# Shaping a minibinder against a Pradovirus rhodanese domain-containing protein

A phenylalanine sits where a nonpolar patch meets a cluster of glutamates on the target, a rhodanese domain-containing protein from Pradovirus. An 84-residue helical minibinder is modelled against this site. All structures and binding outcomes here are computed, and none is measured.

Target sequence: MIHDNSAIHDARLSEIAAMLKEQGFKNVGIFKSGSAYYGRENPPDYDIVVRLLNCNLSNWIGLMKDLGWSDCAEDAGCIPIGGDGRTPGYGQVWCSVRKDDVNIIATTEDVWFYREQAATELVRKFASEEGEPLPKEEVIELFRLVRDGKEAG

Starting binder: SITEAFLDLLKEEVEKVKKTATSGAEKALAAAAEETLDKYYDPEKLKSMNEEELREYRKQIIAAFSGRNPDALLATAARLRKLN

Co-folded model of the target and the binder:
Amino acid sequence: MIHDNSAIHDARLSEIAAMLKEQGFKNVGIFKSGSAYYGRENPPDYDIVVRLLNCNLSNWIGLMKDLGWSDCAEDAGCIPIGGDGRTPGYGQVWCSVRKDDVNIIATTEDVWFYREQAATELVRKFASEEGEPLPKEEVIELFRLVRDGKEAG
Amino acid sequence: SITEAFLDLLKEEVEKVKKTATSGAEKALAAAAEETLDKYYDPEKLKSMNEEELREYRKQIIAAFSGRNPDALLATAARLRKLN
């Protein structure tokens, strides 16, 4: 069955959007993602993807730690979405910080952000057609296909 | 179905790419996208597919278009998001 988690997920998104505004971020991109968005019953967390235009990810992680968030390096259960995630020679493309039941996935790269959003929406709609959440392996594969254009498998 | 809507929207986005292509390279890419669409735009084939076949079918479409026309795929996903 597809579970509708939107009431809680939207509340979390509004809280994060308000926090970003309070911290002075402008022109922030933001969308819901993750298993809660794909219809999972009793999701373990609520993923929020953000695009930041006026900082680097190291400074973002530092800010979020000062606000009580843990980064991926401090959380044994924090696994970067999309595997490696890093661009050789340029640092990370995205990072993850967590607090309570919220996971914020942040990027400073527009192309990555819009491809993630497209993959998110395809996964959500295909789960809706199936009438149940897609298997995790299939979700990972769909994200890889949208990001890289590689054949599944 | 969502898969039918996805393919219909993708067809519309490929047509937009064809109309806006001006350089020789852009026109070649548009022609390749149209050729790929013709392989997959088959409503009768969709009616004959079971769930496993349908899952593989739409992955093949995504893979084919992400390599040839990522902008059409991204625009299609954005439009699909707005459907109920």
């Amino acid at each position: 069955m597809i579970h509708d988690n939107s009431a809680i997920h939207d509340a979390r998104l509004s809280e994060i959007a308000a926090m970003l505004k309070e911290q002075g971020f402008k022109n922030v991109g933001i969308f819901k993602s993750g298993s809660a968005y794909y219809g999972r019953e009793n999701p373990p967390d609520y993923d929020i993807v953000v695009r930041l235009l006026n900082c680097n990810l190291s400074n973002w992680i530092g800010l979020m730690k000062d606000l009580g968030w843990s980064d991926c390096a401090e959380d044994a259960g924090c696994i970067p979405i999309g595997g490696d995630g890093r661009t050789p020679g340029y640092g990370q493309v995205w990072c993850s910080v967590r607090k309570d039941d919220v996971n914020i996935i942040a990027t400073t790269e527009d192309v990555w952000f819009y491809r993630e959003q497209a993959a998110t929406e395809l996964v959500r709609k295909f789960a809706s057609e199936e009438g149940e959440p897609l298997p995790k392996e299939e979700v990972i594969e769909l994200f890889r296909l949208v990001r890289d254009g590689k054949e599944a498998g | 179905s969502i898969t039918e809507a996805f393919l219909d929207l993708l067809k519309e986005e490929v047509e937009k790419v064809k109309k806006t292509a001006t350089s020789g390279a852009e026109k070649a890419l548009a022609a390749a996208a149209e050729e790929t669409l013709d392989k997959y735009y088959d409503p009768e084939k969709l009616k004959s597919m079971n769930e496993e076949e349908l899952r593989e079918y739409r992955k093949q479409i995504i893979a084919a278009f992400s390599g040839r026309n990522p902008d059409a795929l991204l625009a299609t996903a954005a439009r699909l998001r707005k459907l109920n």

That phenylalanine is Phe126, and Leu122, Leu145 and Val146 extend the patch. Every residue numbered above 100 belongs to the target, and all others named here belong to the binder. Each candidate is compared with the template, the best design so far.

## Helix 4 and the following loop

The first candidate has phenylalanine in place of Arg58 and leucine in place of Ile62, and predicted binding is much weaker. In the template's helix 4, Arg58 lies against Phe126 and forms salt bridges with Glu129 and Glu130, while Ile62 touches Leu122 and Phe126. The candidate cannot be placed reliably, so lost charge and altered shape cannot be separated as causes.

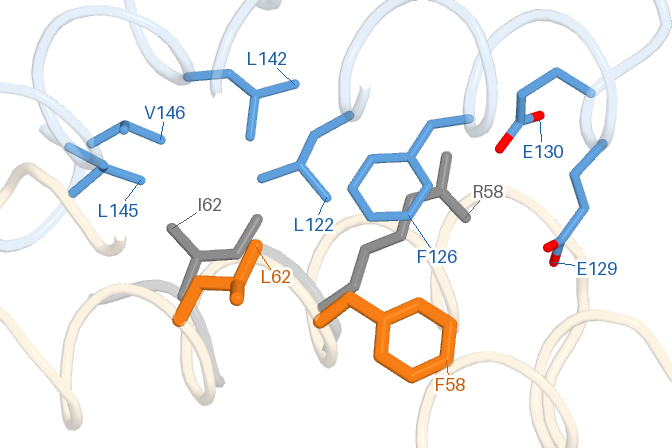
Phenylalanine 58 and leucine 62 (orange) are overlaid on the template's pose and old side chains (gray), near target Leu122, Phe126, Glu129 and Glu130 (blue). Dashes in these pictures mark polar contacts in a single prediction; the text goes by what most predictions agree on, which may be fewer bonds.

With arginine in place of Lys59 and valine in place of Ala63, predicted affinity falls sharply. Both original residues touch Leu145, with Lys59 also pairing with Glu141 and Ala63 meeting Glu151. No dependable complex emerges. Since the charge is preserved, added bulk may be responsible.

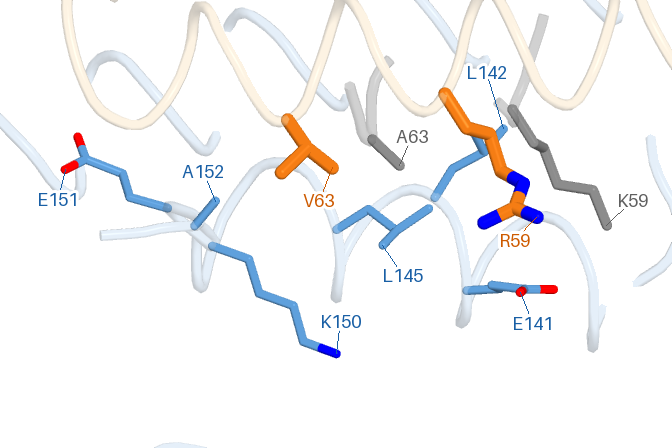
Arginine 59 and valine 63 appear with target Glu141, Leu145 and Glu151.

Glutamate in place of Leu29, together with asparagine in place of Gly67, is favored by the calculation. Position 29, in helix 2, has no lasting target contact in either form. In the loop, Gly67 only grazes Gly149, whereas asparagine's amide hydrogen-bonds to the backbone of Gly149 and Lys150, making it the likelier contributor. Both mutations enter the template.

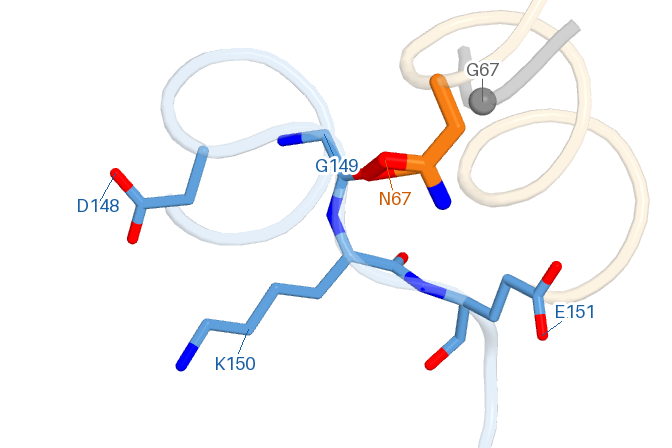
Asparagine in place of Gly67 is shown with target Gly149 and Lys150.

## Helices 1, 4 and 5 around the nonpolar patch

Tryptophan in place of Phe6 and arginine in place of Asn67 make predicted binding far weaker. The larger ring in helix 1 still meets Leu122 and Phe126, but arginine gives up asparagine's hydrogen bonds and merely brushes Gly149 and Glu151. Ser66 also loses its bond to Val146. A disturbed loop is plausible, though the ring may contribute.

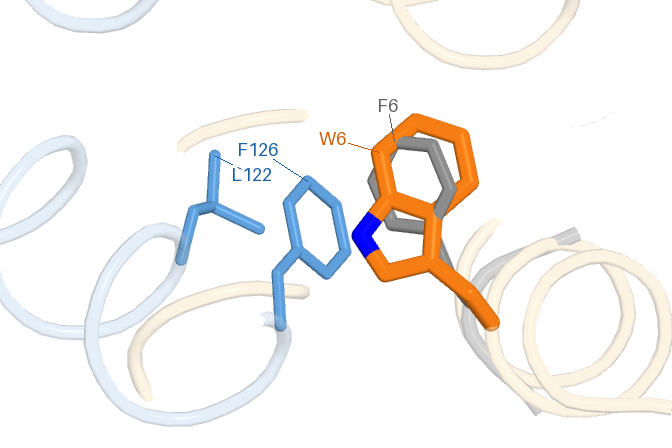
Tryptophan in place of Phe6 is shown with target Leu122 and Phe126.

The calculation strongly disfavors alanine in place of both Arg58 and Leu80. These mutations remove the side chain that reaches Phe126, Glu129 and Glu130 and the helix 5 side chain that rests on Lys125. No reliable arrangement is found, and either loss could matter.

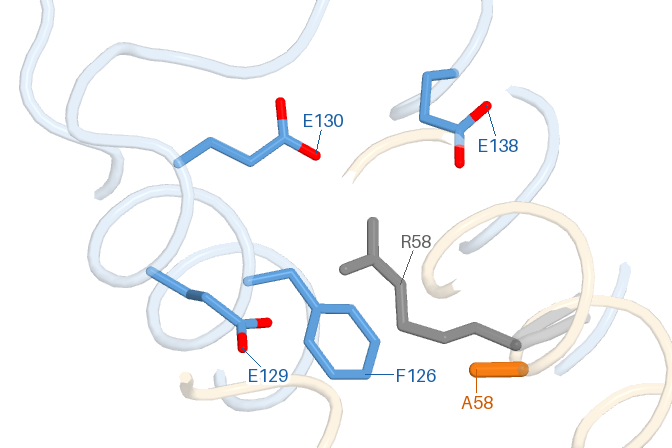
Alanine in place of Arg58 is overlaid on the template's pose, near target Phe126, Glu129 and Glu130.

Valine in place of Leu74 leaves predicted affinity about the same. This helix 5 leucine lies against Tyr114 and Arg115, which the shorter valine scarcely reaches, suggesting that close packing here adds little. The template keeps leucine.

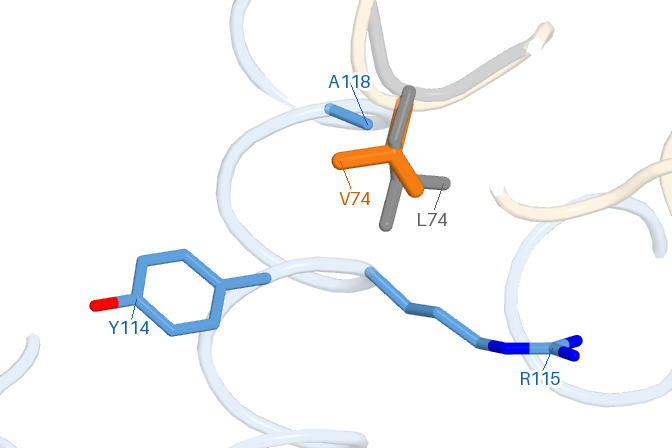
Valine in place of Leu74 appears with target Tyr114, Arg115 and Ala118.

With leucine in place of Ile2 and methionine in place of Ala63, predicted binding weakens greatly. Ile2, at the start of helix 1, fits against Lys125, Phe126 and Glu129, while Ala63 faces Leu145 and Glu151. Different branching or a long methionine could spoil the fit, but there is no trustworthy complex to inspect.

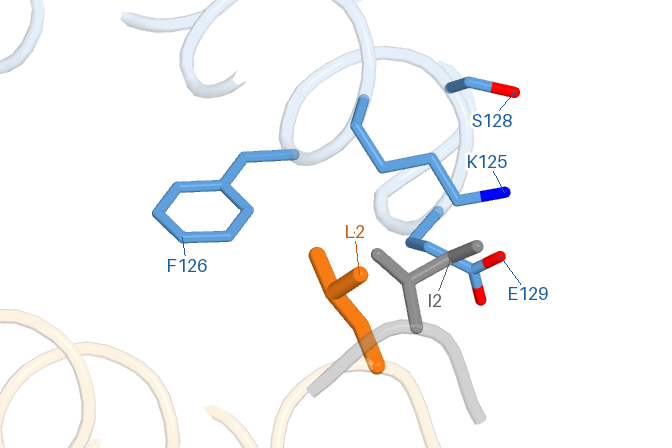
Leucine in place of Ile2 is shown with target Lys125, Phe126 and Glu129.

Serine in place of Ala63 gives much lower predicted affinity. Serine keeps the Leu145 contact and gains a hydrogen bond to the Ala152 backbone, but no longer touches Glu151. Hydrogen bonds from Ser66 to Val146 and from Ile2 to Glu129 also disappear. Satisfying the new hydroxyl may shift the binder at the expense of other contacts.

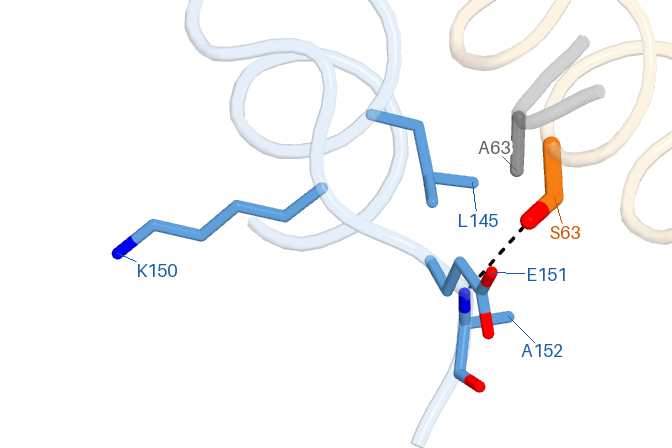
Serine in place of Ala63 appears with target Leu145, Glu151 and Ala152.

A candidate with glycine in place of Ala63 and leucine in place of Ala77 is heavily disfavored by the calculation. Glycine hardly reaches Leu145 and generally destabilizes helices. In helix 5, leucine touches Ala118 and Leu122 as alanine does, but Phe6 loses Leu122. The missing methyl group, crowding by leucine or both could be at work.

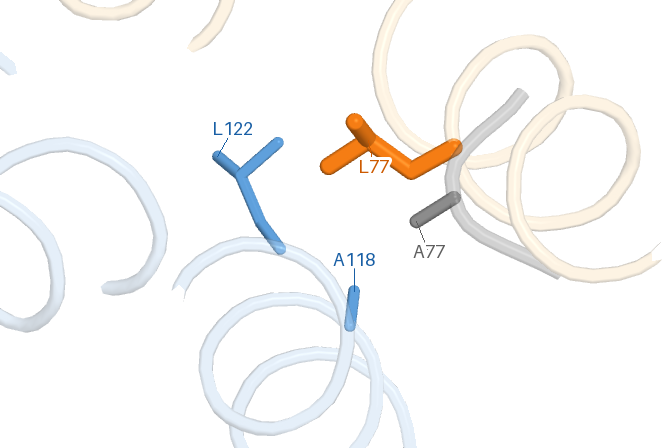
Leucine in place of Ala77 is shown with target Ala118 and Leu122.

## The amino terminus and the Val146 region

Threonine in place of Ile2 and valine in place of Arg58 lower predicted affinity substantially. Threonine retains isoleucine's contacts and adds a hydrogen bond to Glu129, while Thr3 loses its bonds there. Valine forms no salt bridges and only skims Phe126, which also loses Phe6. Poorer coverage of that ring is one possible cause.

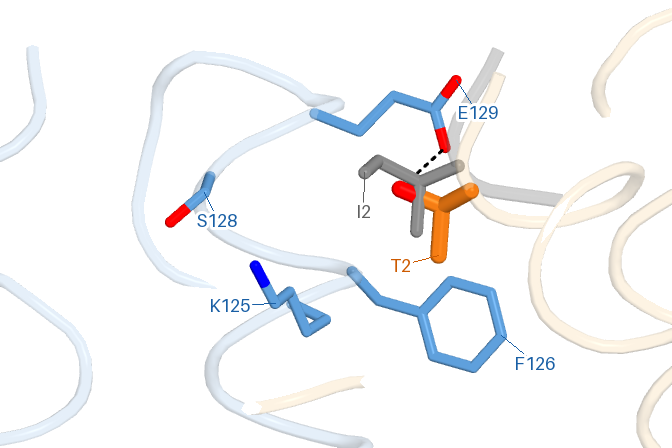
Threonine in place of Ile2 appears with target Lys125, Phe126 and Glu129.

With aspartate in place of Gln60 and alanine in place of Ser66, predicted binding is weaker. Neither residue at position 60 in helix 4 steadily contacts the target. The loop serine hydrogen-bonds to Arg115 and the backbone of Leu145 and Val146, whereas alanine simply rests on Val146. Losing the hydroxyl is the more evident explanation, although it is not tested alone.

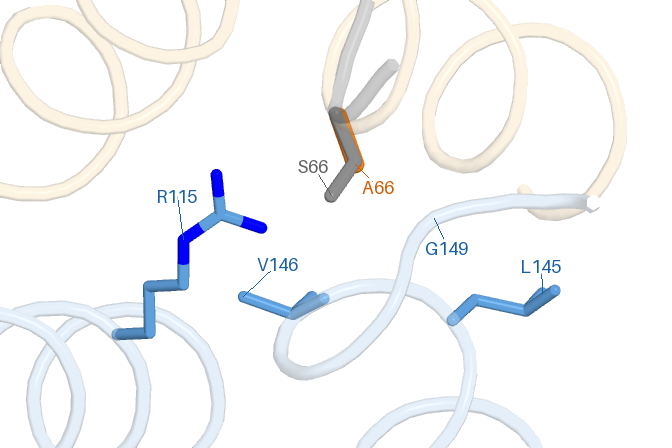
Alanine in place of Ser66 is shown with target Arg115, Leu145 and Val146.

Histidine in place of Ser1 and asparagine in place of Ile2 give far lower predicted affinity. Histidine preserves serine's hydrogen bond to Glu129, and asparagine adds another but loses Phe126. Thr3 again loses its bonds. A polar amide may be a poor substitute for hydrocarbon beside the aromatic ring.

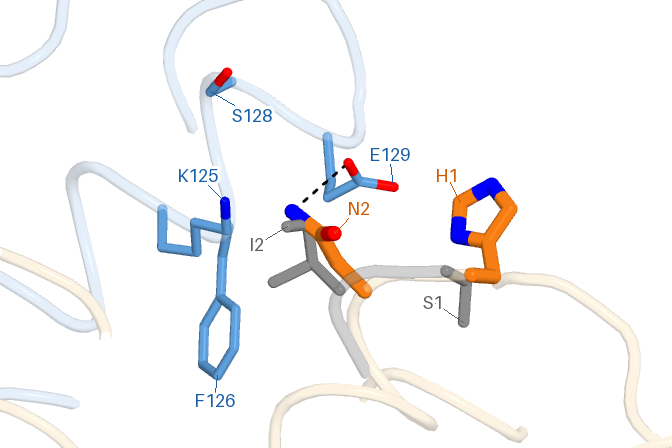
Histidine 1 and asparagine 2 appear with target Lys125, Phe126 and Glu129.

Valine in place of Ile2 and phenylalanine in place of Leu73 make predicted binding stronger. Valine, nonpolar and beta-branched like isoleucine, keeps the same contacts. In helix 5, Leu73 only grazes Leu122, while phenylalanine reaches Val146 and probably fills the nonpolar interface better. The gain comes although Thr3 loses its bonds to Glu129 and Phe6 loses Phe126. Both mutations are carried forward.

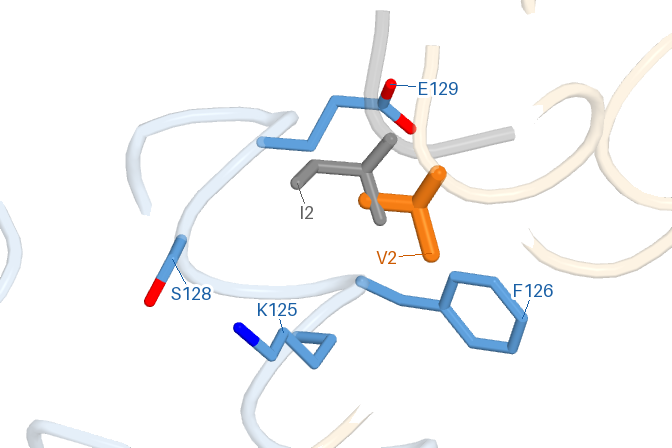
Valine in place of Ile2 is shown with target Lys125, Phe126 and Glu129.

## Along the contact face of helix 4

Arginine in place of Glu51 raises predicted affinity. The glutamate has no steady partner in the template and lies near the like-charged Glu130 in the starting design. Arginine forms salt bridges with Glu130 and Glu132, so complementary charge likely explains the gain. Ser1 and Thr3 also regain hydrogen bonds to Glu129. This candidate becomes the template.

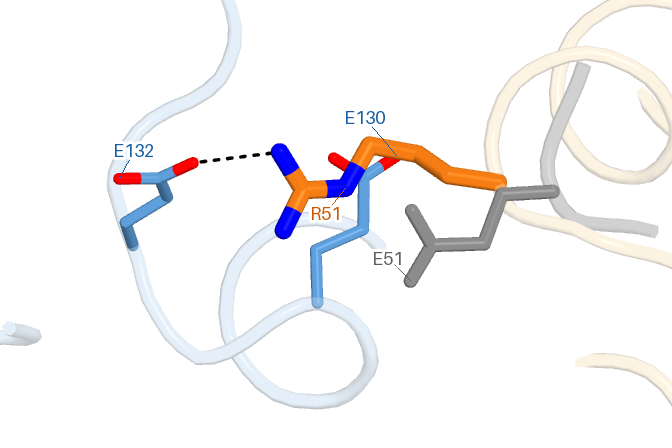
Arginine in place of Glu51 appears with target Glu130 and Glu132.

With glutamine in place of Arg58, predicted binding is essentially unchanged. Glutamine stays against Phe126 but lacks the salt bridges to Glu129 and Glu130. These seem dispensable in this template, perhaps because Arg51 now supplies positive charge nearby. The template retains Arg58.

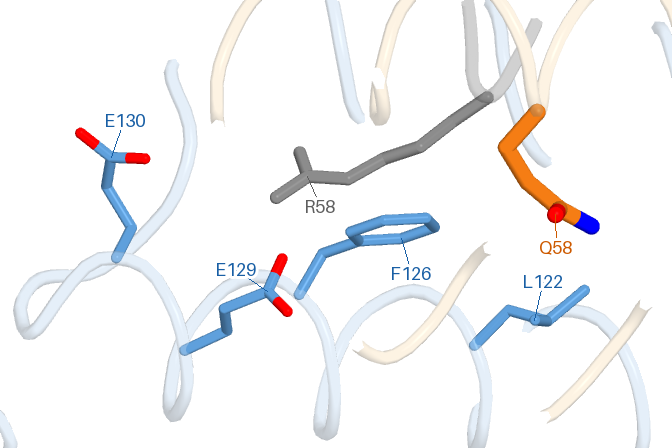
Glutamine in place of Arg58 is shown with target Phe126, Glu129 and Glu130.

Phenylalanine in place of Ile62 is disfavored by the calculation. Isoleucine here touches Leu122, Leu145 and Val146, and the ring adds Phe126 and Leu142. Meanwhile Ser1 and Thr3 lose their bonds to Glu129, suggesting that the extra bulk changes how the binder sits. Isoleucine stays.

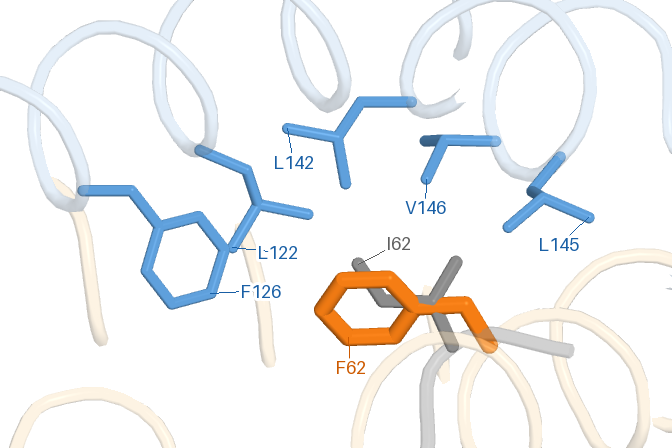
Phenylalanine in place of Ile62 appears with target Leu122, Phe126, Leu142, Leu145 and Val146.

## The whole interface

The best design carries Val2, Glu29, Arg51, Asn67 and Phe73, and its predicted binding is much stronger than that of the starting binder.

Final binder: SVTEAFLDLLKEEVEKVKKTATSGAEKAEAAAAEETLDKYYDPEKLKSMNREELREYRKQIIAAFSNRNPDAFLATAARLRKLN

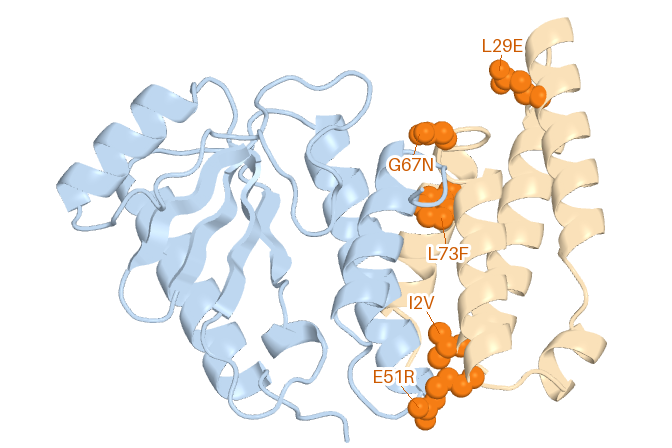
The final complex shows the target in pale blue and the binder in pale orange, with mutated side chains as orange spheres.

The predictions favor a closely fitted nonpolar center, with Phe6, Ile62, Phe73 and Ala77 around target Leu122 and a beta-branched hydrocarbon at position 2 beside Phe126. They favor positive charge facing the target's glutamates, supplied by Arg51, Arg55 and Lys59, although only Arg51 is tested alone. Position 58 appears to need enough length to cover Phe126, with charge optional once Arg51 is present.

In the loop, the predictions favor Ser66 and Asn67, small polar residues able to bond to target backbone, though Asn67 shows no steady contact in the final model. They argue against replacing Ala63 or putting phenylalanine at position 62 and, less certainly because the mutations come in pairs, against polar residues at position 2 and short ones at position 58.